Biochemist: The target is a heterokaryon incompatibility domain-containing protein from Pezizomycotina, possibly just one domain of it. The site mixes hydrophobic side chains with several acidic ones. How does a 64-residue minibinder cover the greasy part without stranding those charges?

Target: MTTYTLSIVVYGEGDDPNNRSHWAIVFHGAGADRGNLLQVSLIDRDRLWYQFDRRDDIAILSQNSEGYFQVATLTASQRVQAISIISKEPPPRNGRDRCQDWTMNCLIALEAEDLVPPGTSEWINGLVGRSATGLAQAVGGRWIANSR

Starting binder: MKEELLKIARELGSISAEKLIHIYYEKFSADPSLSEREVGIKVAEEMSKRSEPFLEYYRFLTGQ

Predicted starting complex, target first:
């Protein structure tokens, strides 16, 4: 049975409350170094408007990433359903929400469809706004650091 | 039932629980075979998987 990991990739240390880390969702196989990335990208800095962005078959870790952490394990069919739900989640357009808020709303939507365990979105909500160092401490063994 | 579930979520300080309650009510209300009471019980059942206060309320609703 093929299974996939849903992980969150963290870009930037984000230890400044005015400059939080960027988050992206990535789907990948266990131990894989490549995956499919789903995120929102800032397209208007003054309005805080974002646009959905999907990148297939990319390296999970890049020069700008601090690391990533595992959130849930899905079957192949659950992955297809999760990608559809994430792709339909409205990007932030309210002048307040940013990429981390969008990611959290994606996980709420997935939890409502039983694609992630009950309590997952509450757990992730407790991580929003933390620095990469704080995230690594909070998620413990789920964290995979970008080496150097 | 809805207002009591939302009260529990607020007492827990859980915004995700509040959003989930609204999502589940929307989802189950779309099923025309479910009465209003049945919808509320199904939402309470889903929320009971998350924390003890929701489980206690679900047990109260179902006589358990």
């Amino acid at each position: 049975m093929t299974t996939y990991t849903l992980s969150i990739v963290v870009y930037g240390e984000g230890d400044d409350p005015n400059n939080r880390s960027h988050w992206a969702i990535v789907f990948h196989g266990a131990g894989a170094d490549r995956g499919n990335l789903l995120q929102v990208s800032l397209i208007d800095r003054d309005r805080l408007w974002y646009q959905f962005d999907r990148r297939d078959d990319i390296a999970i870790l890049s020069q700008n990433s601090e690391g990533y952490f595992q959130v849930a394990t899905l079957t192949a069919s659950q992955r297809v359903q999760a990608i559809s739900i994430i792709s339909k989640e409205p990007p932030p357009r309210n002048g307040r929400d940013r990429c981390q808020d969008w990611t959290m709303n994606c996980l709420i939507a997935l939890e409502a469809e039983d694609l992630v365990p009950p309590g997952t979105s509450e757990w992730i909500n407790g991580l929003v706004g933390r620095s990469a160092t704080g995230l690594a401490q909070a998620v413990g063994g789920r964290w995979i650091a970008n080496s150097r | 039932m809805k207002e009591e579930l939302l009260k529990i979520a607020r007492e827990l300080g859980s915004i995700s629980a509040e959003k989930l309650i609204h999502i589940y009510y929307e989802k189950f209300s779309a099923d025309p075979s479910l009465s209003e009471r049945e919808v509320g019980i199904k939402v309470a059942e889903e929320m009971s998987k998350r924390s003890e206060p929701f489980l206690e309320y679900y047990r109260f609703l179902t006589g358990q």

Structural biologist: It lays its second helix against the target's I108 and A112, while its third reaches E111 and P118. Residues numbered above 100 are always the target's, and the rest are the binder's. All structures and binding effects here come from computation, not measurement. Each variant is compared with the reference, the best design so far.

Biochemist: Take L20→K, Y24→Q, K27→A and R50→H together. L20 sits against I108, E111 and A112, Y24 touches A112, and K27 and R50 form salt bridges with E113 and E111, respectively. How is recognition affected?

Structural biologist: Predicted recognition suffers badly, and no reliable pose emerges. Putting charge on the hydrophobic patch and removing salt bridges could both hurt.

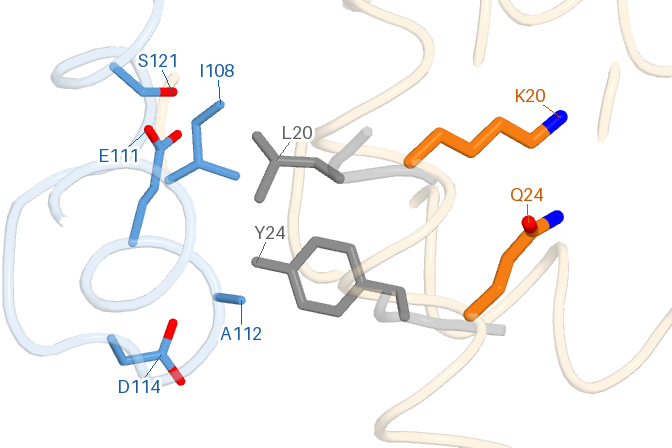
L20→K and Y24→Q overlaid on the reference pose near I108, E111 and A112, with old side chains gray, new ones orange and target residues blue. Each close-up shows one of several predicted models, with close polar atoms joined by dashes; only those that persist from model to model count as bonds in the text.

Biochemist: S16 touches I108 and hydrogen-bonds to S121 and E122, and K49 rests on P118. Does combining S16→Y, L20→F, Y24→H and K49→Q strengthen or weaken the complex?

Structural biologist: It is predicted to weaken it greatly, leaving the pose uncertain. The rings at 16 and 20 may crowd the interface, but no edit can be singled out.

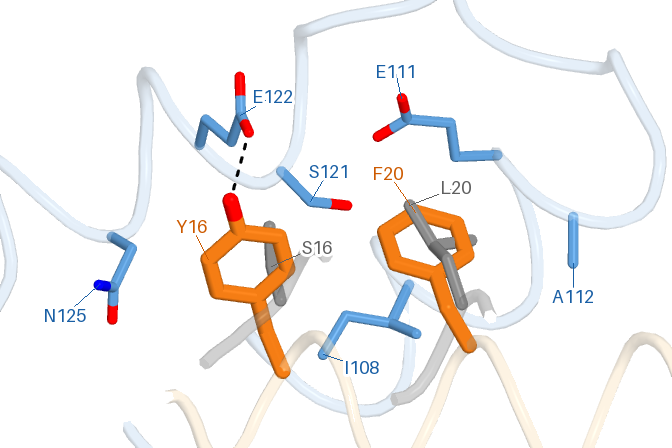
S16→Y and L20→F beside I108, A112, S121 and E122.

Biochemist: Is binding better after K49→V alone, at that P118 contact in the third helix?

Structural biologist: No, it's predicted to be far worse, with no dependable placement. Lysine's long carbon chain can lie against a proline ring, which short, branched valine probably cannot reach.

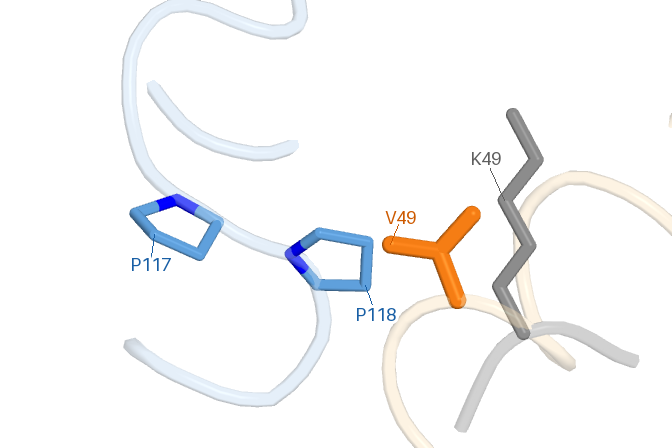
K49→V overlaid on the reference pose near P117 and P118.

Biochemist: How would you classify Y24→F, where the second helix meets A112?

Structural biologist: Affinity-enhancing, by prediction, so it becomes the reference. The ring still lies on A112, so contacts alone don't explain the gain. Perhaps the hydroxyl was partly shielded from water without a hydrogen-bond partner.

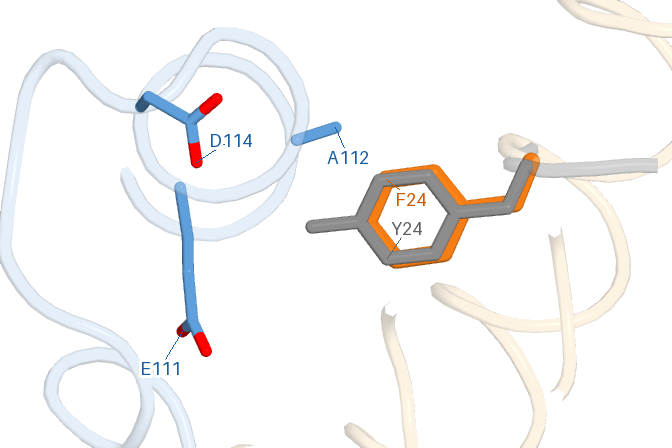
Y24→F beside E111, A112 and D114.

Biochemist: What's the binding outcome of F24→L, at the same A112 contact?

Structural biologist: A large predicted reduction. Leucine still touches A112, and I23 and K27 add packing on I108 and E113, so the cause isn't obvious. A flat ring may cover this surface better.

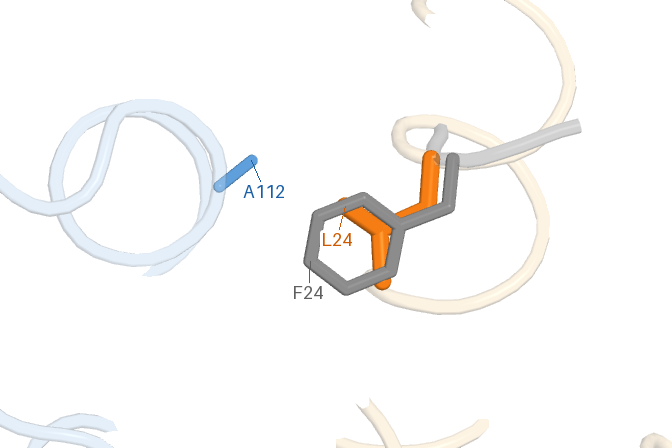
F24→L beside A112.

Biochemist: L20 nestles among I108, E111 and A112. What does L20→F alone do to recognition?

Structural biologist: Modelled recognition falls sharply. Phenylalanine keeps those neighbours and I23 gains A112, but S16 loses its packing on S121 and K49 leaves P118. I infer that the larger ring shifts the binder.

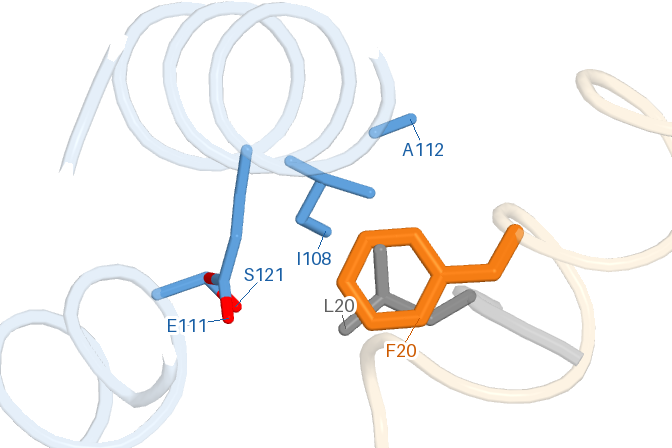
L20→F beside I108, E111, A112 and S121.

Biochemist: S14, in a loop, hydrogen-bonds to E122, as does S16. K19 hydrogen-bonds to N105 and leans on I108, and K49 meets P118. Do S14→R, S16→N, K19→I and K49→F together strengthen or weaken the complex?

Structural biologist: They weaken it severely in the prediction, which settles on no clear pose. Disrupted hydrogen bonds are one possible cause, the change at P118 another.

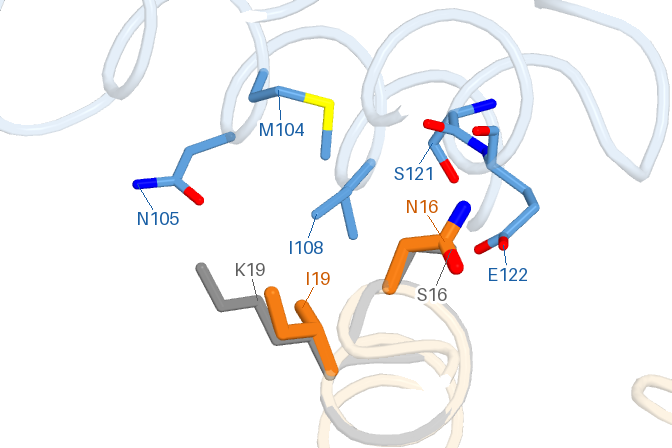
S16→N and K19→I overlaid on the reference pose near N105, I108, S121 and E122.

Biochemist: K27 pairs with E113. Is binding better after K27→P, or not?

Structural biologist: It's expected to be much worse, and the pose is unresolved. Proline removes the charge and a backbone NH well into the second helix, probably distorting it.

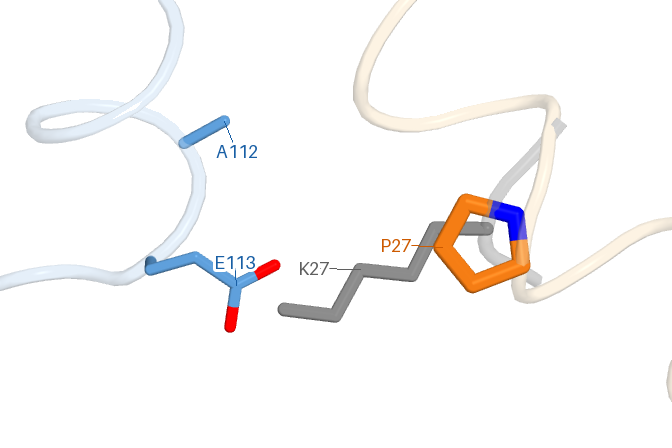
K27→P overlaid on the reference pose near A112 and E113.

Biochemist: Classify L20→E with E46→H. L20 covers I108 and A112, while E46 sits near the like-charged D114.

Structural biologist: Strongly affinity-reducing, as computed, with no trustworthy pose. Any relief of repulsion at 46 is probably outweighed by burying a carboxylate beside E111.

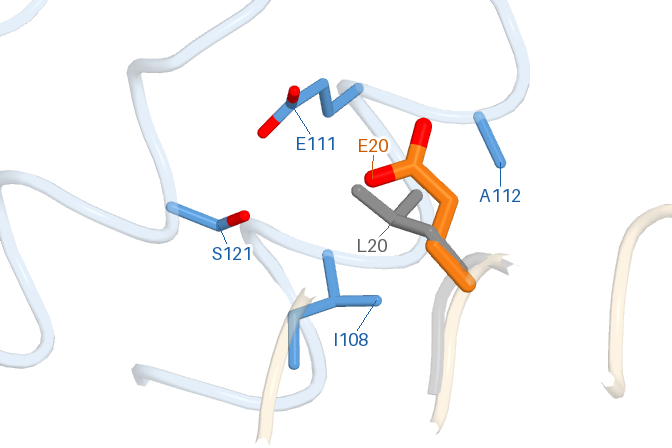
L20→E overlaid on the reference pose near I108, E111 and A112.

Biochemist: S16 contacts I108, S121 and E122, whereas E56, in the fourth helix, has no lasting target contact. What's the outcome of S16→P with E56→R?

Structural biologist: A predicted improvement, and both edits enter the reference. P16 gives up serine's hydrogen bond but packs against I108, S121, E122 and N125, and I23 picks up A112. Proline is often tolerated in a helix's first turn, as here. R56 makes no steady contact, but its charge may suit this acidic site, so the credit can't be divided.

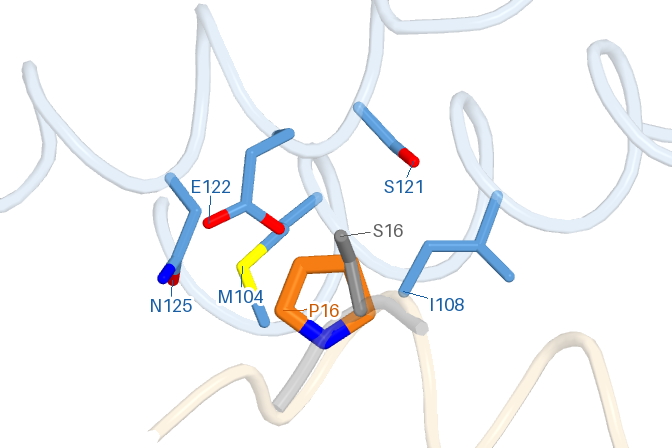
S16→P beside I108, S121, E122 and N125.

Biochemist: How does recognition respond to L20→E with K49→Q, changing the contacts around I108 and at P118?

Structural biologist: It is predicted to suffer heavily, with no credible pose. Glutamate again seems a poor match for the hydrophobic patch, though glutamine may contribute.

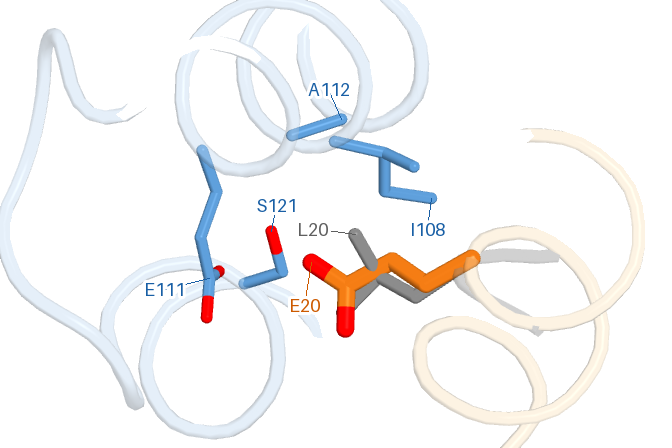
L20→E beside I108, E111, A112 and S121.

Biochemist: Do P16→R, L20→Y, F24→V and K49→Q strengthen or weaken the complex? The old residues span the site, from N125 through I108 and A112 to P118.

Structural biologist: They weaken the modelled complex greatly, and its arrangement is unclear. Extra bulk at 16 and 20, with less at 24, plausibly spoils the fit.

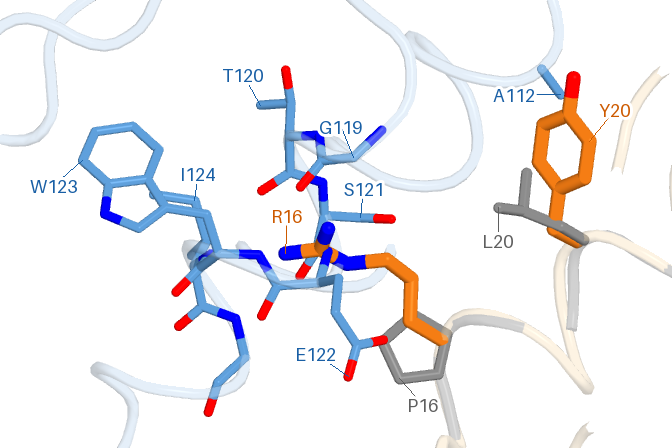
P16→R and L20→Y overlaid on the reference pose near A112, S121, E122 and N125.

Biochemist: S14 and K19 hydrogen-bond to E122 and N105, respectively. Is binding better after S14→M with K19→I?

Structural biologist: No, far worse by prediction. M14 lies against E122 and I19 against I108, and the backbone of A17 gains a hydrogen bond to E122. Both side-chain hydrogen bonds vanish, though, and greasy contact apparently doesn't compensate.

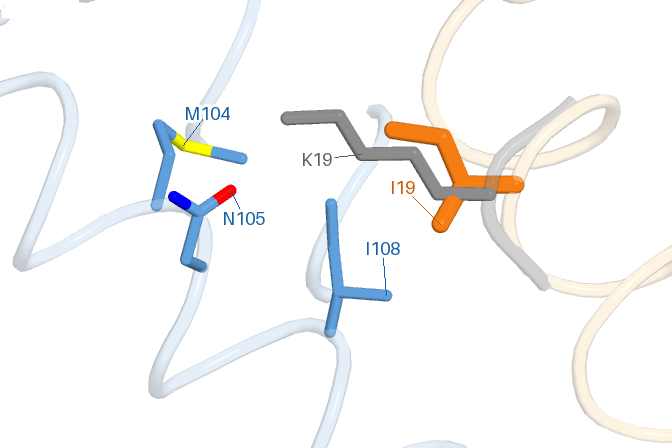
K19→I beside M104, N105 and I108.

Biochemist: Classify P16→D, K19→E, L20→M and I23→V together. The first three old residues share I108, and I23 touches A112.

Structural biologist: Predicted to be strongly affinity-reducing, without a convincing pose. Adding carboxylates opposite an acidic surface is a likely problem, though not tested separately.

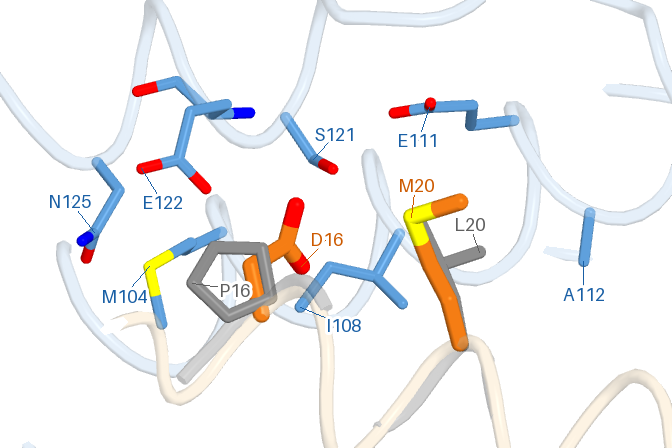
P16→D and L20→M overlaid on the reference pose near I108, E111 and E122.

Biochemist: K27 now bonds to the A112 backbone as well as E113, and R50 pairs with E111 and touches P118. What's the outcome of K27→E with R50→K?

Structural biologist: A steep computed reduction, with the placement in doubt. E27 may repel E113, and lysine may not reproduce the packing and pairing of arginine's broad guanidinium group.

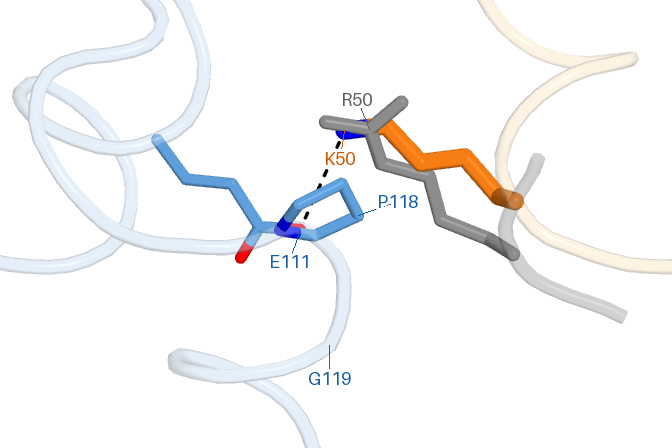
R50→K beside E111, P118 and G119.

Biochemist: A17 only grazes E122, and I15, R37 and S51 have no persistent target contact. How do I15→K, A17→Y, R37→E and S51→A affect recognition?

Structural biologist: Predicted recognition improves, and all four join the reference. Y17 packs against E122, perhaps extending the interface. The others still make no steady contact but could help the fold or charge distribution, so tyrosine can't take sole credit.

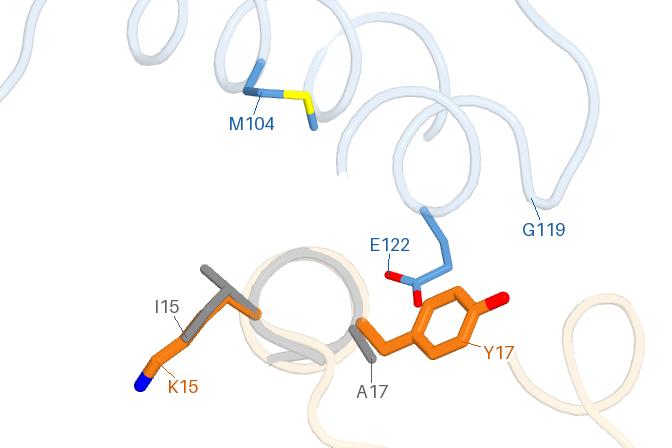
A17→Y and I15→K with M104, G119 and E122.

Biochemist: L20 touches I108, E111 and A112, and K27 hydrogen-bonds to the A112 backbone. Does L20→M with K27→L strengthen or weaken the complex?

Structural biologist: It weakens it considerably in the prediction. M20 misses A112, and L27, unable to make that bond, merely brushes E113. R50 trades packing on E111 for a bond to its backbone, while P16 loses E122 and K49 loses P118. The binder seems to sit differently.

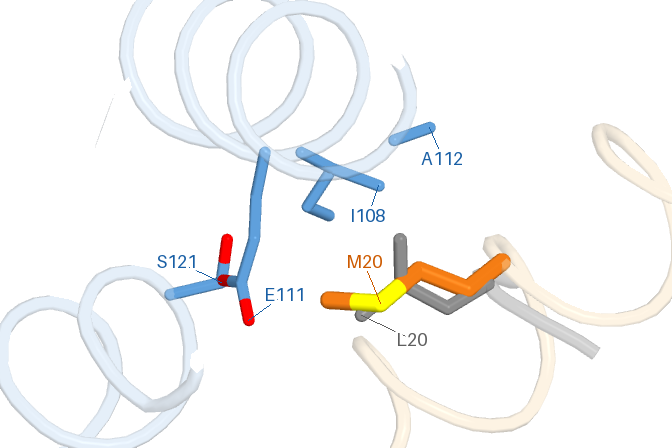
L20→M beside I108, E111, A112 and S121.

Biochemist: Which design is best overall?

Structural biologist: The one carrying I15→K, S16→P, A17→Y, Y24→F, R37→E, S51→A and E56→R. Its interface is modelled with confidence, and it is predicted to bind far better than the starting design.

Final binder: MKEELLKIARELGSKPYEKLIHIFYEKFSADPSLSEEEVGIKVAEEMSKRAEPFLRYYRFLTGQ

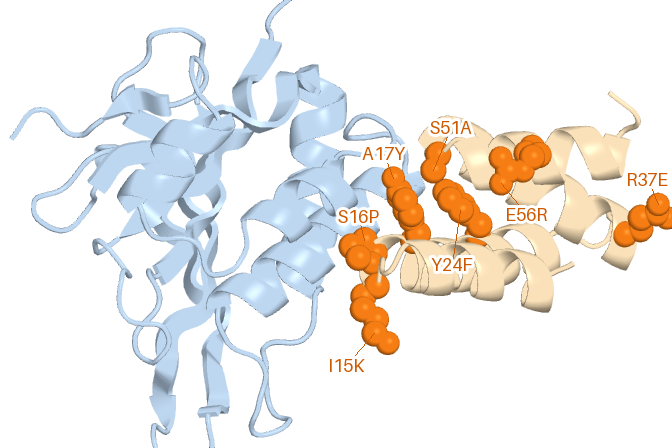
The whole final complex, with the target pale blue, the binder pale orange and side chains that differ from the start as orange spheres.

Biochemist: So what does this target want?

Structural biologist: The predictions favor a closely fitted nonpolar centre: leucine at 20 against I108 and A112, phenylalanine at 24 on A112, and proline at 16 by S121 and N125. Tyrosine at 17 adds contact with E122, though it and the proline each arrived with other edits.

Around that centre, they favor serine at 14 for E122, lysine at 19 for N105, lysine at 27 for the A112 backbone, lysine at 49 along P118, and arginine at 50 for E111. Support for 14, 19 and 50 comes only from combined edits.

The clearest things to avoid are phenylalanine at 20, leucine at 24, proline at 27 and valine at 49. Combined edits also argue against adding acids to the binding face or replacing its hydrogen-bonding side chains with hydrophobic ones at 14, 19 and 27.